Student: What is the starting design, and how does it sit?

Tutor: It is an antibody Fv against a HicA family toxin from Betaproteobacteria. Every structure and binding verdict here is computed from a model, not measured.

Student: The target sequence is: MSRSSATFCMDKTINQLIMKMVRMGWTVKRGRHAKLYHPSGRAFVTFSMTPSDHRCLMNIQRDIKRLQARLDAALENMAGEL

The starting Fv is: VH: DVKLVESGGGLVKLGGSLKLSCAASGFTFSSYVMSWVRQTPEKRLELVAVIVQYGAATYYPDTVKGRFTISRDNAQNTLYLQMSSLKSEDTALYYCARYKGLFDESFAYWGQGTTLTVSS VL: DVVMTQTPLSLPVSLGDQASISCRSSQSLLDYDGSSDLHWYLQKPGQSPKLLIYKASNRFSGVPDRFSGSGSGTDFTLKISRVEAEDLGVYFCSQSNVELSTFGGGTKLEIK

Backbone model:
């Protein structure tokens, strides 16, 4: 049994998004709130395992995109300084 | 502009080994999933290796698993494919490819390819 | 693995004709957001594949509007409203929904 058959989130649509991100190298750590870590390990997005609000998918996607863009910009600035 | 340039192809005997390289530029290399896609003499396209963002995980179809190893050097912006135990079926044009974006897993960027010929 | 079936294998046309290419997948390609993870590529003679259509119906940058994609789930179509000489080559569909991406067998668009 793989972890992909286990549920990260009770909402099927959010769970599909999380599984897609894990396939791309992101990792999930569970606790009081679930955390989806960027592959660099430096930052994460939180998500609810039991969401009650239909807007949660859009918020998670936006947070992932924003996190990725911020980390990419940080890497580009370091490269430009050399 | 995104640029991908493969190199290292050649003629290799059955059972031999060869390592391909792909030089990447024009984007933050470490932040993208990278892939090797091959095109057989019959013109069929096959994904043969995937390496995730930053490089923590790799994926292979069963046809090459255990024989091919994808790797990346994020400091040198270079993708590699180490191939061993080569078979005649591995004869193909090998492309380095990158996804369009974070949520779009289409292959928007391809190199020109490098040819592997496996002879008896 | 998801099997991608393209028809026809070869499509002879005259310049200015309309062309239609079919791609069917063995499994649904619906993504979490209702889009379909089906993509189209053109490989012109002597060139690398180039992305034409992503997520079933979205034209990639620089692709002329005579190219259109349609379909959802398992059945997809690429249409070319007026074939030009630069459109000749092999068309591939692919899926990115299930594990490793897989490609259709290709459709060669060629002059009669």
């Amino acid at each position: 049994m793989s972890r992909s058959s286990a549920t990260f989130c009770m909402d099927k649509t959010i769970n599909q998004l999380i599984m897609k991100m894990v396939r791309m190298g992101w990792t999930v750590k569970r606790g009081r709130h679930a955390k989806l870590y960027h592959p660099s390990g430096r930052a994460f997005v939180t998500f609810s395992m039991t969401p009650s609000d239909h807007r949660c998918l859009m918020n998670i996607q936006r947070d992932i995109k924003r996190l990725q863009a911020r980390l990419d910009a940080a890497l580009e600035n370091m490269a430009g300084e050399l | 502009d995104v640029k991908l340039v493969e190199s290292g192809g050649g003629l290799v005997k059955l059972g031999g080994s060869l390592k391909l390289s792909c030089a990447a530029s024009g984007f933050t290399f470490s932040s993208y999933v990278m892939s090797w896609v091959r095109q057989t003499p019959e013109k069929r396209l096959e994904l043969v290796a995937v390496i995730v963002q930053y490089g923590a995980a790799t994926y292979y179809p069963d046809t090459v698993k255990g024989r091919f190893t994808i790797s990346r050097d994020n400091a040198q912006n270079t993708l590699y494919l180490q191939m061993s135990s080569l078979k005649s079926e591995d004869t193909a044009l090998y492309y380095c490819a990158r996804y369009k974006g974070l949520f779009d897993e289409s292959f928007a960027y391809w190199g020109q390819g490098t040819t592997l010929t496996v002879s008896s | 693995d998801v099997v991608m079936t393209q028809t026809p294998l070869s499509l002879p046309v005259s310049l200015g004709d309309q062309a239609s290419i079919s791609c069917r997948s063995s499994q649904s390609l619906l993504d979490y957001d209702g889009s379909s993870d089906l993509h189209w590529y053109l490989q012109k003679p002597g060139q690398s594949p180039k992305l034409l259509i992503y997520k079933a119906s979205n034209r990639f940058s620089g692709v002329p509007d005579r190219f259109s994609g349609s379909g959802s789930g398992t059945d997809f179509t690429l249409k070319i409203s007026r074939v030009e000489a630069e459109d000749l080559g092999v068309y591939f569909c692919s899926q990115s929904n299930v594990e490793l991406s897989t490609f259709g067998g290709g459709t060669k668009l060629e002059i009669k």

Tutor: Numbering is sequential along each chain, and residues without a VH or VL label are the target's. VH Phe103 and VL Tyr32 lie against helices bearing Leu17 and Gln61, VH Gln53 hydrogen-bonds to Met24, and VH Glu105 and VL Asp31 pair with Arg23 and Lys20.

Student: The first round is VH V52T + VL E99F. VH Val52 rests on Met24 and Gly25; VL Glu99 has no steady contact. Is predicted binding diminished?

Tutor: No, it is undiminished, and the parent sequence stays. The similarly shaped threonine keeps both contacts. The phenylalanine reaches Arg23, but VH Gln53 loses hydrogen bonds, perhaps offsetting that.

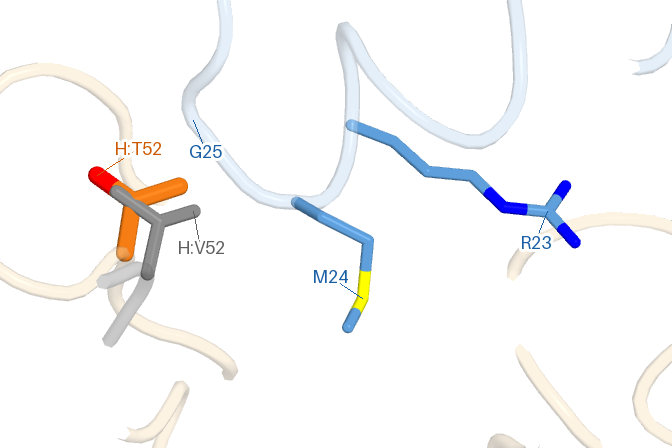
VH V52T beside Arg23, Met24 and Gly25, with the old side chain gray, the new one orange and target residues blue. The close-ups each come from a single predicted structure, whose polar contacts are dashed; only those that persist from model to model count as bonds in the text.

Student: VH Ser31 hydrogen-bonds to Asp72, and VH Tyr59 grazes Val22 and Arg23. Would you expect VH S31G + Y59E to help?

Tutor: No, predicted engagement seems unaffected. Glycine gives up the hydrogen bond and glutamate meets Arg3, so that bond looks dispensable.

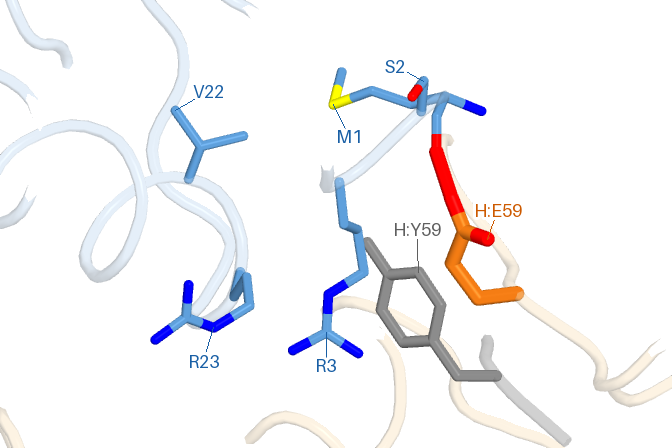
VH Y59E with Arg3, Val22 and Arg23.

Student: Does VH S30K + Y59D make it stick better? VH Ser30 only brushes Leu75, and VH Tyr59 is similarly peripheral.

Tutor: No, modelled binding stays roughly where it was. Lysine lies against Leu75 and aspartate against Met1, rim contacts that seem to add little.

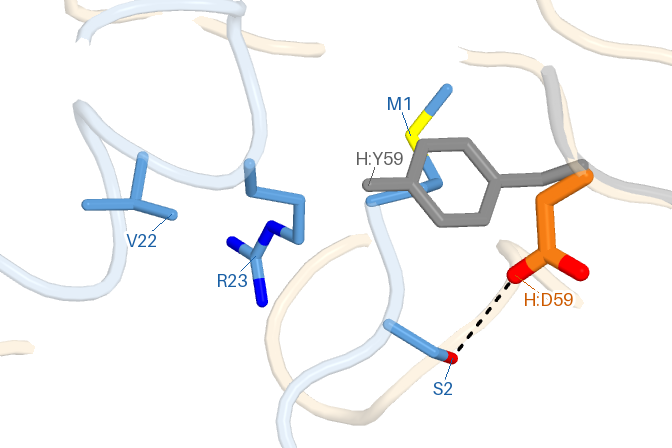
VH Y59D with Met1, Val22 and Arg23.

Student: VH Phe103 nestles among Leu17, Met21, Gln61, Ile64 and Lys65, while VH Glu105 pairs with Arg23. Is binding diminished in VH F103D + E105Y?

Tutor: Yes, greatly, by prediction, and no reliable pose emerges. A charge in that largely hydrophobic patch is probably costly, though the salt-bridging glutamate is gone too.

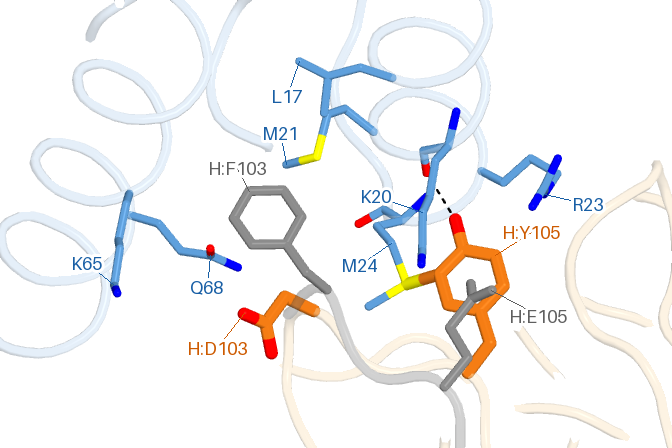
VH F103D + E105Y with Leu17, Met21 and Arg23.

Student: Would VH V33P + Y54F help? VH Val33 touches Met24, and VH Tyr54 covers His38, Pro39 and Ser40.

Tutor: No, computed engagement is about the same. Proline still meets Met24, and phenylalanine keeps Pro39 and Ser40, suggesting the tyrosine's hydroxyl is unnecessary.

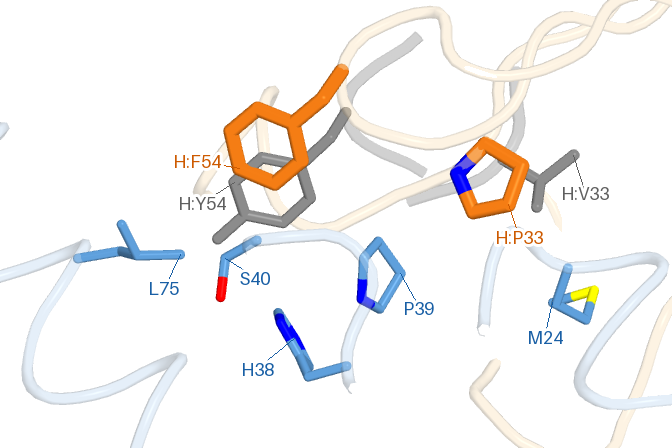
VH V33P + Y54F with Met24, Pro39 and Ser40.

Student: Does VH S31H + V52Y improve binding? It replaces the serine bonded to Asp72 and the valine against Met24 and Gly25.

Tutor: No, it makes predicted binding worse, leaving the placement uncertain. Since threonine is tolerated at VH 52, tyrosine may simply be too bulky, but the histidine could share the blame.

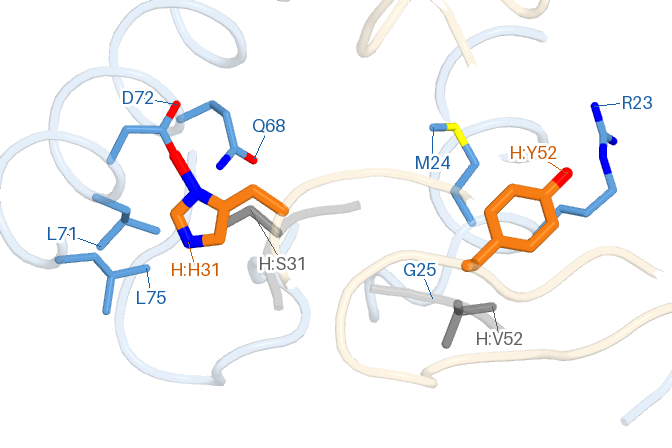
VH S31H + V52Y with Met24, Gly25 and Asp72.

Student: VH Y54L removes the ring over His38, Pro39 and Ser40. Is binding diminished?

Tutor: No, it is predicted to hold about level. Leucine still covers Pro39 and Ser40, so this loop apparently needs no aromatic partner.

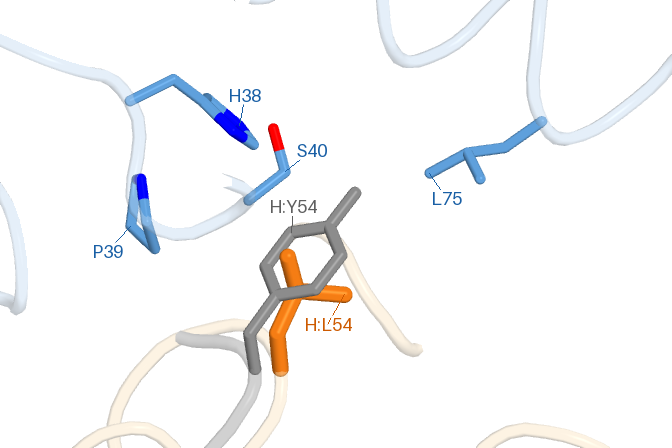
VH Y54L with His38, Pro39 and Ser40.

Student: VH Leu102 contacts Met21 and Gln68. VL Tyr32 spans Thr13, Leu17, Lys20 and Leu57 and hydrogen-bonds to Gln61. Should VH L102R + VL Y32R help?

Tutor: No, it should hinder engagement in the model. The binder shifts, and VH Arg102 pairs with Glu76, while VL Arg32 loses Leu17, Lys20 and the hydrogen bond. The new salt bridge probably cannot repay the lost packing.

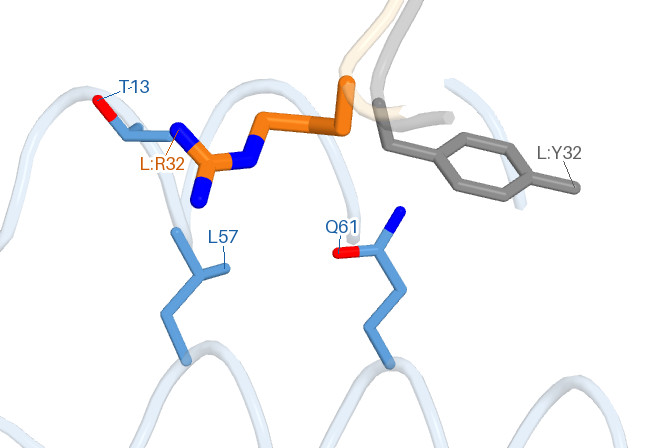
VL Y32R with Thr13, Leu57 and Gln61, the old binder overlaid on the new pose.

Student: With those same leucine and tyrosine contacts at stake, does VH L102V + VL Y32V stick better?

Tutor: No, predicted binding is far worse, with no dependable pose. Valine plausibly cannot cover the tyrosine's broad footprint, although neither change is isolated.

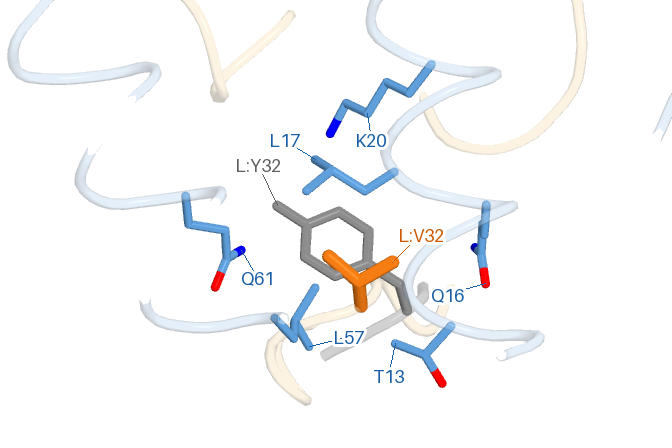
VL Y32V with Thr13, Leu17, Lys20 and Gln61.

Student: VH E105D shortens the side chain paired with Arg23. Is binding diminished?

Tutor: No, predicted binding is enhanced, and this becomes the parent sequence. The aspartate settles against Met24 without that salt bridge, while VH Leu102 gains Ile64 and Lys65. The shorter acid may let the loop seat better, though the contacts do not fully explain the gain.

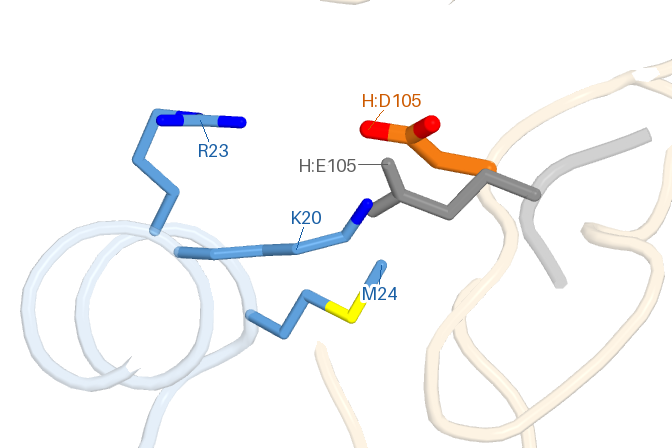
VH E105D with Lys20, Arg23 and Met24.

Student: VH Leu102 now touches Met21, Ile64, Lys65 and Gln68, and VL Glu99 still lacks a steady partner. Would you expect VH L102T + VL E99I to help?

Tutor: Yes, the model says it should, and both changes carry forward. The pose shifts: threonine only skims Met24 and Gln68, isoleucine lies along Arg23, and VH Val33 regains Met24. Reseating may be the benefit, since phenylalanine at VL 99 also reaches Arg23 in the first round without a net gain.

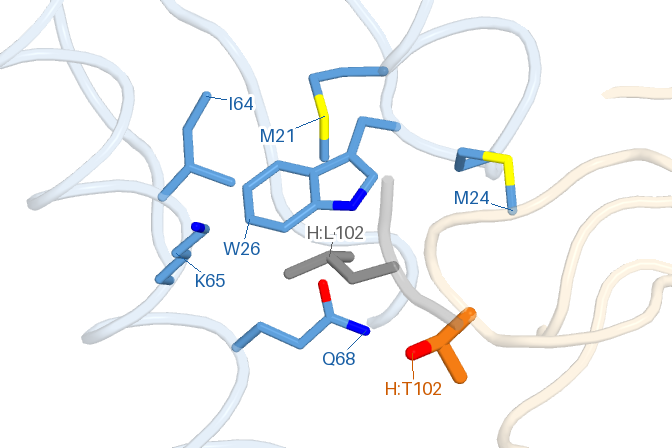
VH L102T with Met21, Met24 and Gln68.

Student: Does VH F103H + VL Y32L stick better? VH Phe103 now contacts Met21, Ile64 and Gln68 and bonds through its backbone to Lys20. VL Tyr32 covers Thr13, Gln16, Leu17, Lys20 and Gln61.

Tutor: No, computed binding gets worse. Histidine merely grazes Met24, leucine keeps only Gln16 and Leu17, and VH Asp105 loses a salt bridge it makes with Lys20 in the parent sequence. These helices seem to prefer large, hydrophobic rings.

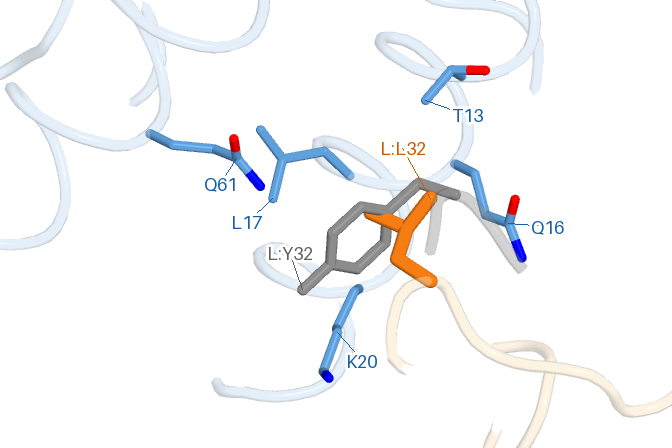
VL Y32L with Gln16, Leu17 and Lys20.

Student: VH Thr28 rests on Glu76, and VL Val98 brushes Arg23. Is binding diminished in VH T28R + VL V98I?

Tutor: No, predicted binding is about equal, so neither change is kept. Arginine only skirts Leu75 and Ala79, and isoleucine Met19 and Arg23, probably too lightly to matter.

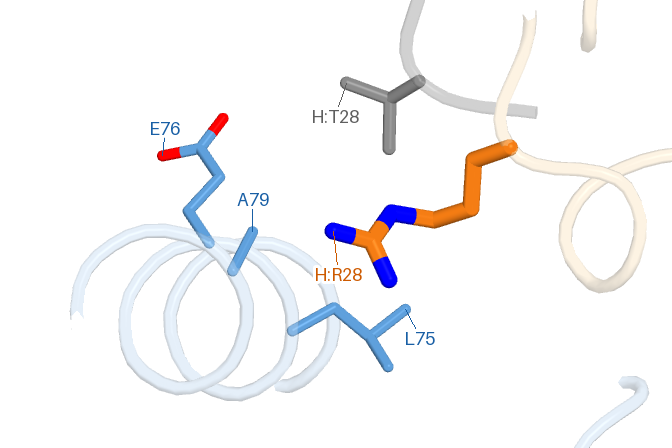
VH T28R with Leu75, Glu76 and Ala79.

Student: Would VH F103Q + D104Y help? It replaces the ring on Met21, Ile64 and Gln68, and an aspartate just touching Lys20 and Met24.

Tutor: No, it should hinder engagement severely, and the model finds no convincing pose. Every variant lacking VH Phe103 fares worse, suggesting it is an anchor, though each carries another change.

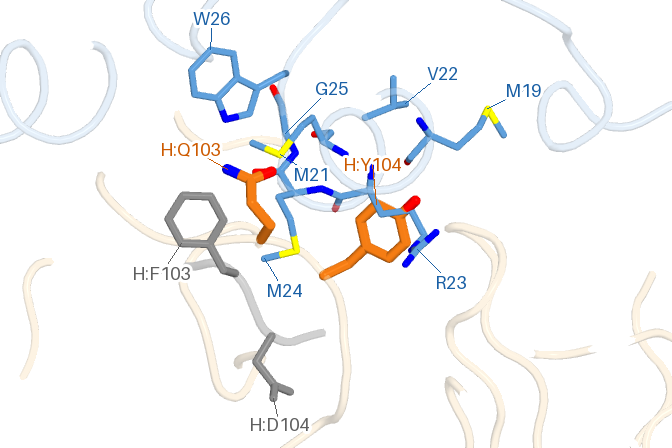
VH F103Q + D104Y with Met21, Arg23 and Met24, the variant overlaid on the earlier design's pose.

Student: VH Ser31 now has no steady contact, and VH Tyr54 lies on Pro39 and Ser40. Does VH S31K + Y54I make it stick better?

Tutor: Yes, it improves predicted binding, and both changes are kept. In a shifted pose, lysine forms a salt bridge with Glu76, isoleucine contacts Ser40 and Met78, and VH Ser30 bonds to Leu75's backbone. Together they probably secure this helix end.

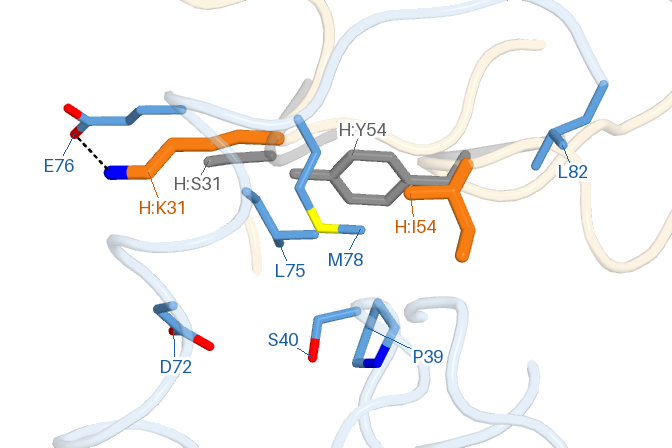
VH S31K + Y54I with Ser40, Glu76 and Met78.

Student: Which design is best overall?

Tutor: This one, with VH S31K + Y54I + L102T + E105D and VL E99I. It has a confident modelled interface and far better predicted binding than the start.

Its sequence is: VH: DVKLVESGGGLVKLGGSLKLSCAASGFTFSKYVMSWVRQTPEKRLELVAVIVQIGAATYYPDTVKGRFTISRDNAQNTLYLQMSSLKSEDTALYYCARYKGTFDDSFAYWGQGTTLTVSS VL: DVVMTQTPLSLPVSLGDQASISCRSSQSLLDYDGSSDLHWYLQKPGQSPKLLIYKASNRFSGVPDRFSGSGSGTDFTLKISRVEAEDLGVYFCSQSNVILSTFGGGTKLEIK

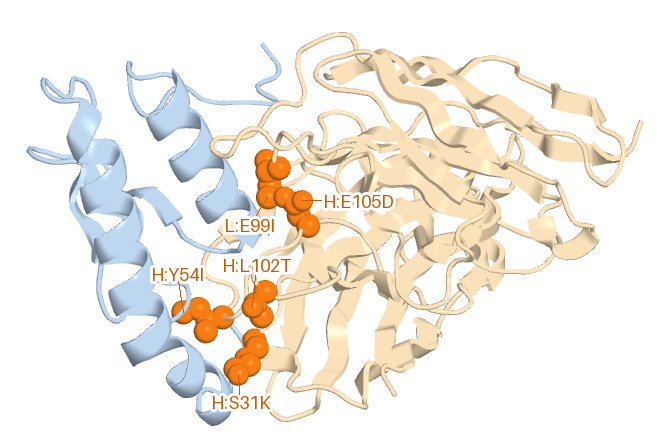
The final complex, target pale blue and binder pale orange, with side chains that differ from the start as orange spheres.

Student: So what does this target want?

Tutor: The predictions favor a binder built around the helix from Gln16 to Met24, with aromatic rings at VH 103, against Lys20 and Met21, and VL 32, against Gln16, Leu17 and Lys20. They favor a short acid at VH 105, the only gain traced to a single change. In the final model it pairs with Lys20 and Arg23, and VL Asp31 and VL Asp37 also engage Arg23.

Threonine at VH 102 with isoleucine at VL 99 is favored as a pair, as is lysine at VH 31, facing Glu76, with isoleucine at VH 54. The predictions argue against swapping either aromatic for something smaller or more polar and, more tentatively, against bulk at VH 52 beside Gly25.